The target is a CBS domain-containing protein from Halobacteriaceae.

Target sequence: MPPLVEDLMADDPIAIGVDASVRDAGTRLYEAAVGSLIVTSEKDVPVGIVTSTDVFRVMAETDASLSEISVSEYMSRPLLTVEADAPIRRAVRRMNEEEVEQLAIVEDYDVIGVLSRGDVIDAYEDLIKAAHVAERQPES

Starting minibinder: SFFRDVVYEILSDYFSDREFREALRAFEDYKRRNGLGARSRRLSGASREFDEIVDFLDFVLARYFGIDAFADD

Modelled complex:
């Protein structure tokens, strides 16, 4: 069976509130060792994605304190999604059509993960490695 | 190019340089025969390269390892 989006995605997405500062986002990204956070509204509705690159862009574009800038100002919106049970090639097509690096992964209206172009490429590399190892271990 | 650098990094432990160049040529023939290049021309540079990386790695898995890893819907 071909793998689904949920088989490749990063589980347990980390959230941050829409009113949080860019400094809070940078801290959360660093402490959780993740590249992106799902931004949620006051009603816990996912509304966007903020990334490490967004934090760097803020630092490059302004001298203002990172604690004075809201994540909502720099987050990617609207939130672009793909279903967890979609085939990977649908996610690739969606990333290309929308020209985005990442998608939020949804199941039953909940965000359950994030998938990046890097995750897709890594999955291919893992398959090639596994296939090559299988060729090298015939009977031993 | 970014495409070539990425796919070479992935394949260099498994393919000799000659095998890698042969795979690239086979992929170009495959694209021509199947009309795959036309769609990529409408994408931005980064998206086009990502699309080509995925297409090439699908091709390599199928052609050289007999694996149809990621079917379309």
């Amino acid at each position: 069976m071909p793998p689904l989006v949920e088989d490749l995605m990063a589980d347990d997405p980390i959230a941050i509130g829409v009113d949080a500062s860019v400094r809070d986002a940078g801290t959360r990204l660093y402490e959780a060792a993740v590249g992106s956070l799902i931004v949620t509204s006051e009603k816990d509705v996912p509304v966007g994605i903020v990334t490490s690159t967004d934090v760097f862009r803020v630092m490059a574009e302004t001298d203002a304190s990172l604690s004075e800038i809201s994540v909502s100002e720099y987050m990617s919106r609207p939130l672009l999604t793909v279903e967890a049970d979609a085939p990977i090639r649908r996610a690739v097509r969606r990333m290309n059509e929308e020209e985005v690096e990442q998608l939020a992964i949804v199941e039953d209206y909940d965000v359950i993960g994030v998938l990046s172009r890097g995750d897709v490429i890594d999955a291919y590399e893992d398959l090639i490695k596994a296939a090559h190892v299988a060729e090298r271990q015939p009977e031993s | 190019s970014f495409f070539r650098d990425v796919v070479y990094e992935i394949l260099s432990d498994y393919f000799s340089d000659r095998e890698f160049r042969e795979a690239l040529r086979a992929f170009e023939d495959y694209k021509r025969r199947n009309g795959l290049g036309a769609r990529s021309r409408r994408l931005s540079g980064a998206s086009r390269e990502f699309d080509e990386i995925v297409d090439f790695l699908d091709f390599v898995l199928a052609r050289y390892f007999g694996i149809d890893a990621f079917a379309d819907d």

All structures and binding outcomes here are computed predictions, not experimental measurements.

Bearing the V6→M and L57→W substitutions, the binder is predicted to bind less strongly than the starting design. M6 in helix 1 reaches target I121, which valine only grazed, and W57 in helix 4 keeps target Y124 while adding I128. Binder L11 loses its own contact with that isoleucine, so the bulky tryptophan may displace a neighbor. The starting sequence remains the working design.

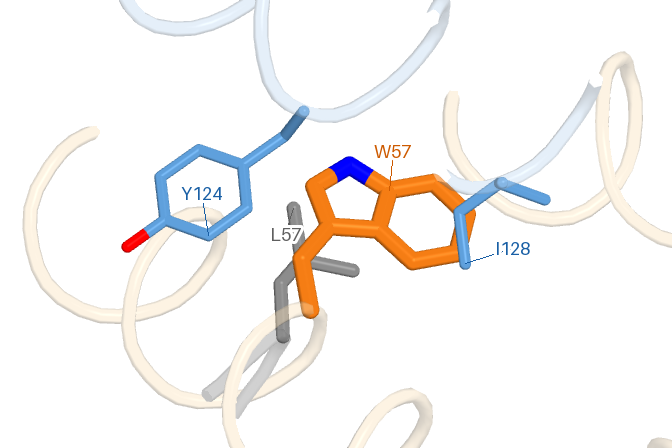
L57→W beside target Y124 and I128, with the old side chain gray, the new one orange and target residues blue. Only one of the repeated predictions is pictured each time, with dashes for its possible hydrogen bonds; the text counts only contacts that most of the models share.

With L57→E and F70→H, the binder is expected to bind far less tightly. No reliable bound arrangement emerges, so new contacts cannot be read. L57 lay against target Y124, and loop residue F70 against P3, I88, R89, Y124 and L127; polar replacements probably suit this largely hydrophobic surface poorly.

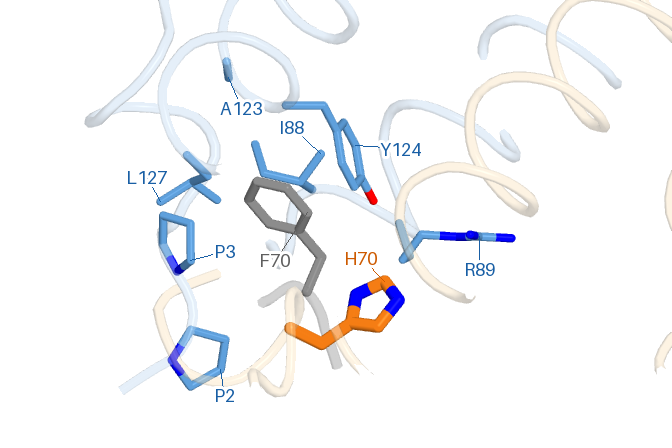
F70→H laid onto the working design's pose, near target P3, I88, R89, Y124 and L127.

For the S47→M and L61→I design, the prediction is worse binding. In helix 4, I61 retains leucine's contacts with target Y124, L127 and I128. M47 rests against target E99 and R117 but gives up serine's hydrogen bond to R117, while binder S44 loses its bond to target E99. Those polar losses may be the cost.

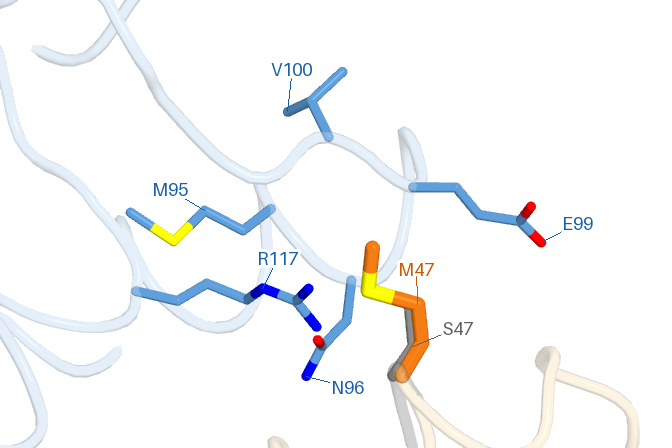
S47→M near target N96, E99 and R117.

When introduced together, L11→Q, Y14→L and V54→Y greatly impair predicted binding, and the binder cannot be placed with confidence. Previously, L11 touched target I128, Y14 covered target I128, K129 and H132, and V54 sat against target R89, V92 and Y124. Lost hydrophobic contact or crowding by the new tyrosine could be responsible.

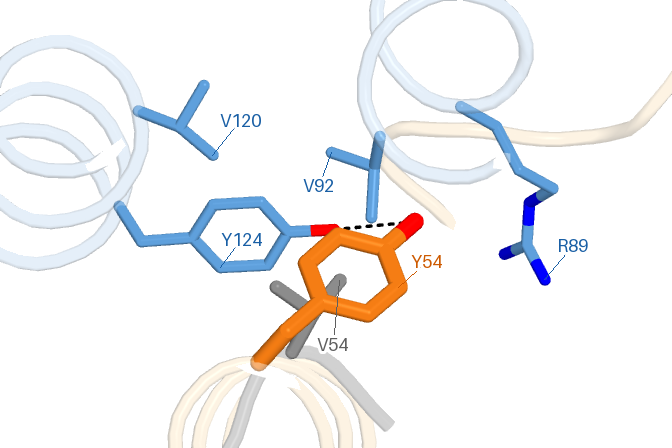
V54→Y among target R89, V92, V120 and Y124.

Bearing S44→A, F50→Y and F70→M, the binder is modelled as binding far less strongly. A44 cannot make serine's side-chain hydrogen bond to target E99. In helix 4, Y50 keeps target R117 and I121 but loses V92, M95 and V120, perhaps because its hydroxyl is costly to bury there. Of phenylalanine's partners, M70 retains only target R89.

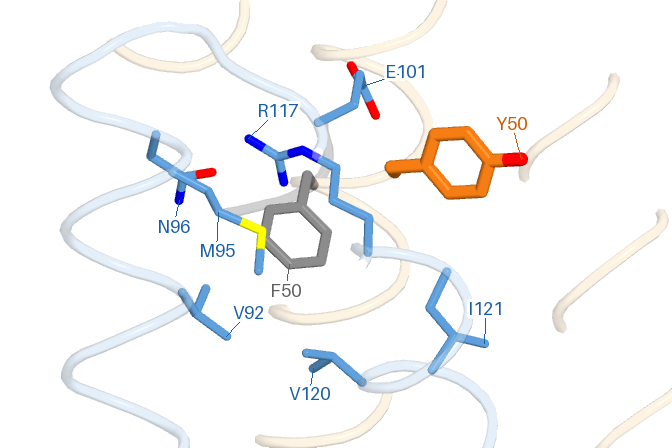
F50→Y with target V92, M95, R117, V120 and I121.

With S44→A, L61→I and F70→N, the binder is expected to bind less tightly. I61 again preserves its contacts, but A44 loses the bond to target E99, and polar N70 touches only target R89, leaving the hydrophobic patch. This design keeps F50 and suffers less than the preceding one, which hints that F50 matters, although other substitutions also differ.

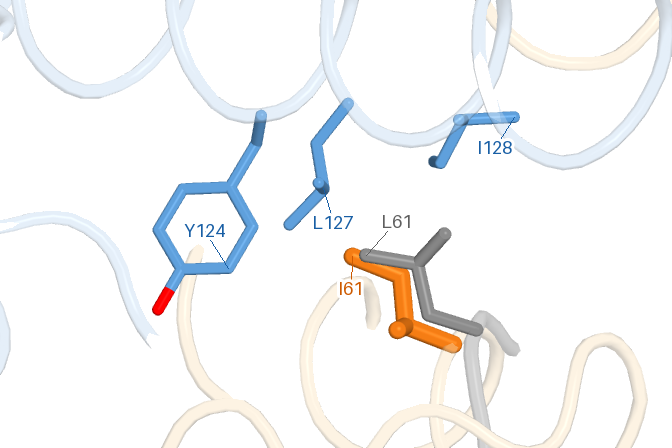
L61→I beside target Y124, L127 and I128.

For the D51→E, F65→Y and A71→L design, the prediction is better binding. Y65, late in helix 4, loses target I128 but keeps A131, H132 and E135 and gains a hydrogen bond to H132. E51 gives up aspartate's bond to target N96, and L71 leaves target P2 to skim R89. The tyrosine's new bond is a plausible benefit, though it is not isolated. This becomes the working design.

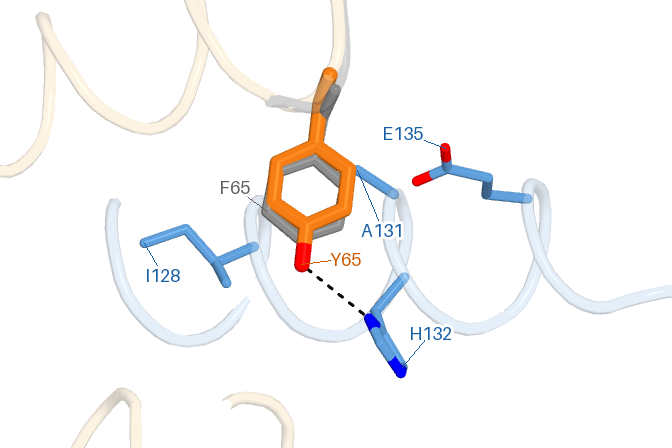
F65→Y with target I128, A131, H132 and E135.

When introduced into this binder, Y14→E and L43→R have little effect on predicted binding. Loop residue E14 loses target I128, stays against H132 and forms a salt bridge with K129, which may offset the missing ring. L43 only brushed target N96 and E99, and R43 finds no lasting partner. Neither substitution is kept.

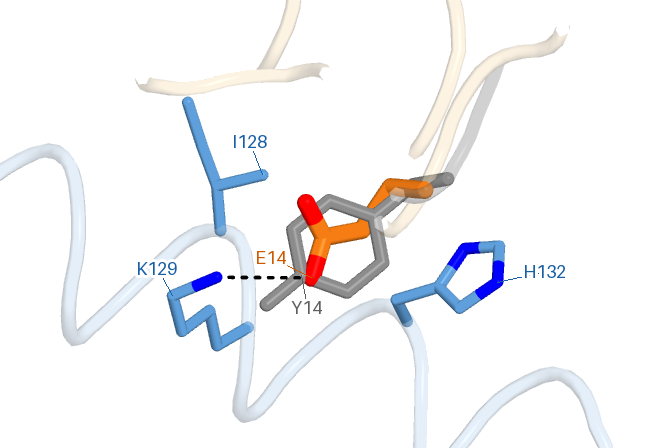
Y14→E near target I128, K129 and H132.

Bearing V6→T, S47→I and Y64→V, the binder is predicted to bind less strongly. Positions 6 and 64 have little target contact before or after. I47 leans on target N96 and E99 instead of hydrogen bonding to R117, and binder S44 loses its bonds to target E99. As with methionine, a larger nonpolar residue at 47 seems to disturb this polar corner.

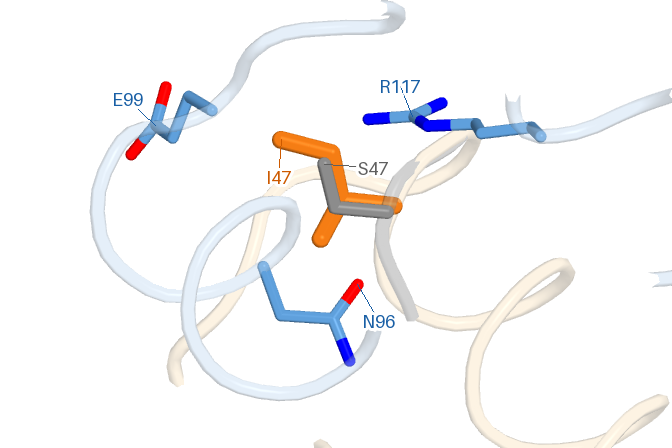
S47→I beside target N96, E99 and R117.

With A69→G and D72→V, the binder is expected to bind more tightly. Both new residues in the C-terminal loop hardly meet the target, and salt bridges from binder D72 to target R93 and binder D58 to target R89 disappear. However, the F70 backbone now hydrogen bonds to target Y124, L71 replaces F70 against target R89, and S47 gains a bond to target E99. Glycine's flexibility may let the loop settle better, but either substitution could contribute. Both join the working design.

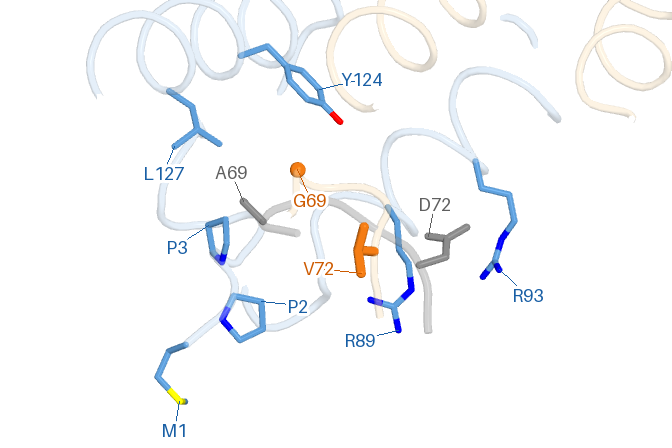
A69→G and D72→V near target P2, P3, R89, R93, Y124 and L127.

For the L11→Y and Y14→L design, computed binding is worse. Y11 makes no stable contact, and L14 keeps only target K129 and H132. Both positions thus let go of target I128, probably leaving its hydrophobic side chain less well covered.

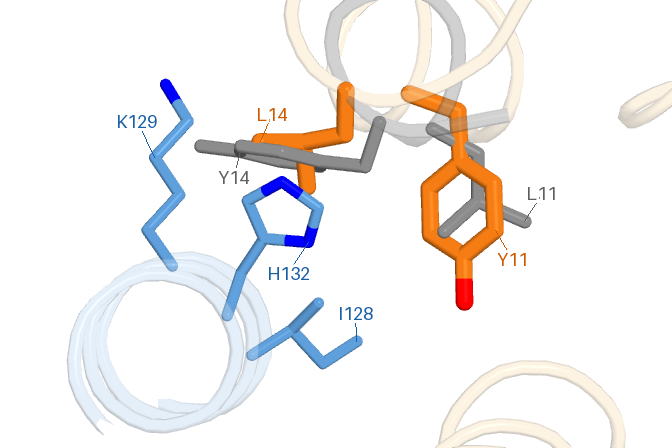
L11→Y and Y14→L with target I128, K129 and H132.

When introduced together, Y14→R, F50→H and D73→G severely impair predicted binding. R14 keeps only target H132, and G73 loses aspartate's salt bridge to target R89. H50, like tyrosine earlier, loses target V92, M95 and V120, suggesting that a more polar ring fits this pocket poorly.

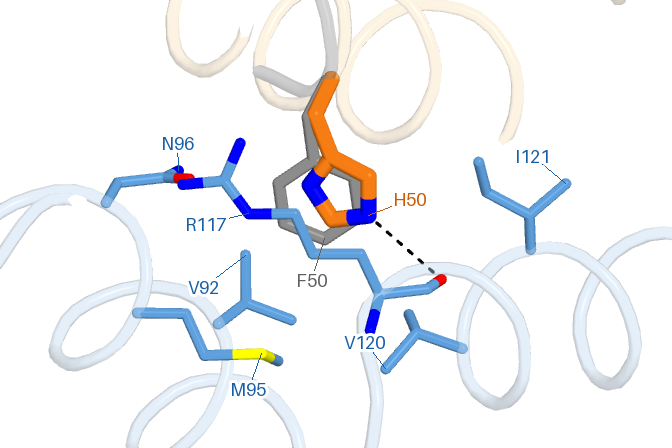
F50→H among target V92, M95, R117, V120 and I121.

Bearing E51→N and L71→W, the binder is modelled as binding less strongly. N51 hydrogen bonds to target N96, which glutamate scarcely reached. W71 keeps target R89 but loses V92, and binder L43 and S47 lose interactions with target E99. These losses apparently outweigh the restored bond.

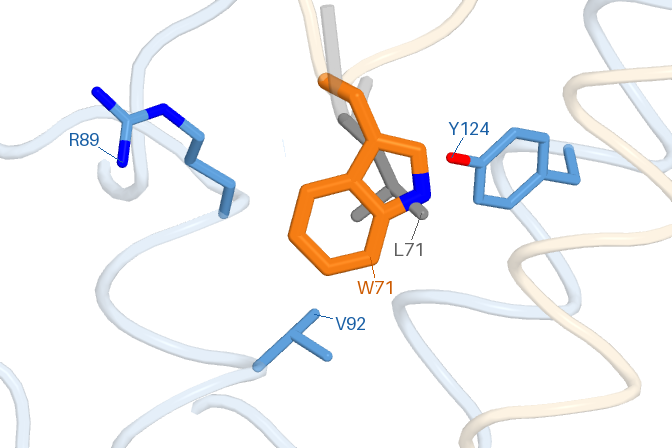
L71→W near target R89, V92 and Y124.

With F50→M and L61→N, the binder is expected to bind far less tightly. Polar N61 keeps target L127 but loses Y124 and I128, and binder S44 and S47 no longer bond to target E99. M50 is hydrophobic yet also loses target V92, M95 and V120, so the pocket may need phenylalanine's shape as well as its nonpolar character.

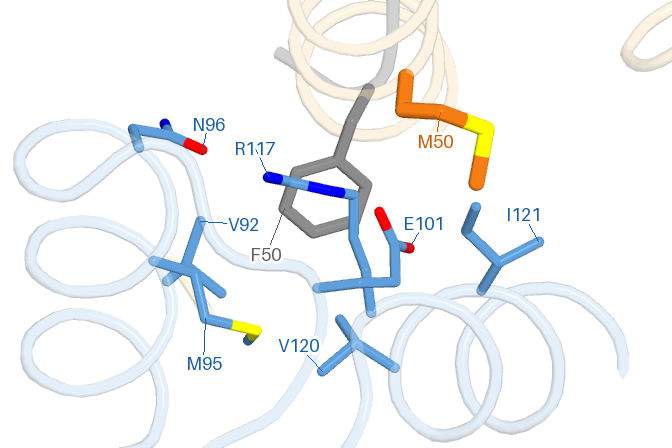
F50→M with target V92, M95, R117, V120 and I121.

For the L61→Y and L71→Q design, the prediction is much worse binding. Y61 shifts from target Y124 toward A131, while Q71 loses target V92 and only brushes R89. The F70 backbone bond and D73 salt bridge also vanish from the binder's loop, which the larger ring or the polar glutamine may unseat.

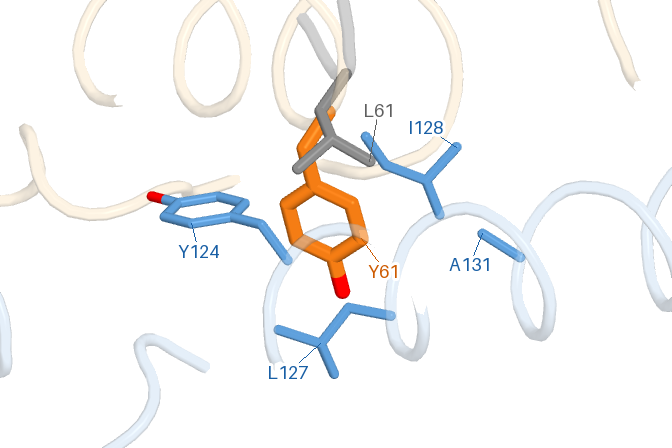
L61→Y beside target Y124, L127, I128 and A131.

When introduced into the working design, L61→Y, F70→Y and V72→K impair predicted binding. Y61 again trades target Y124 for A131, and K72 finds no steady partner where valine had little contact. Y70 touches target P2, P3 and L127 but loses I88, A123 and Y124, suggesting that the two tyrosines fit poorly around this patch.

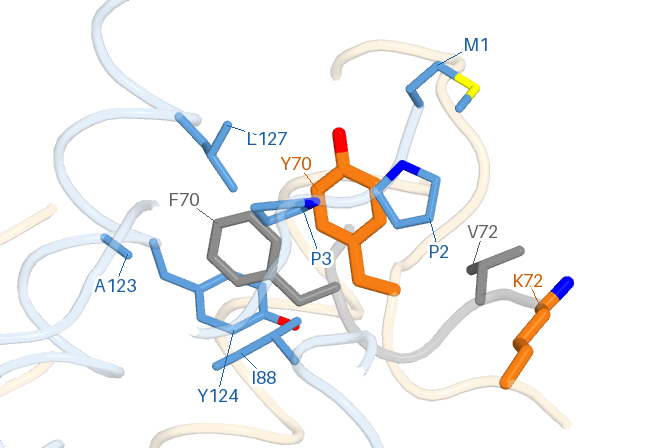
F70→Y and V72→K near target P2, P3, I88, A123, Y124 and L127.

The best design overall carries D51→E, F65→Y, A69→G, A71→L and D72→V. It has a confidently modelled interface and is predicted to bind far better than the start.

Final sequence: SFFRDVVYEILSDYFSDREFREALRAFEDYKRRNGLGARSRRLSGASREFEEIVDFLDFVLARYYGIDGFLVD

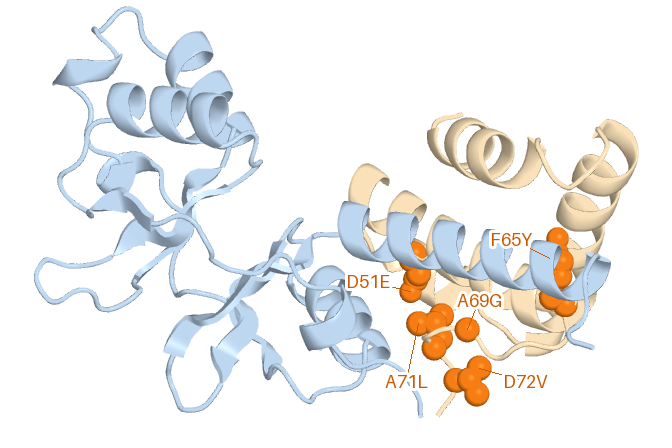
The final complex, with the target pale blue, the binder pale orange and side chains that differ from the start as orange spheres.

The predictions favor a binder whose helix 4 presents a closely fitted hydrophobic face: F50 in the pocket of target V92, M95, R117, V120 and I121, and V54, L57 and L61 around target Y124. In the following loop, they favor F70 against target P3, I88 and L127, L71 against target R89 and V92, and G69 paired with V72. At the edges, they favor small hydrogen-bonding serines at 44 and 47 near target E99, tyrosine at 65 for target H132, and leucine at 11 over target I128. Position 14 appears to accept tyrosine or glutamate.

Because the substitutions come in groups, each preference is an inference. Predicted binding falls in designs that replace F50, L57, L61 or F70, even with similar residues, or put a larger nonpolar side chain at 47, so these are the changes to avoid.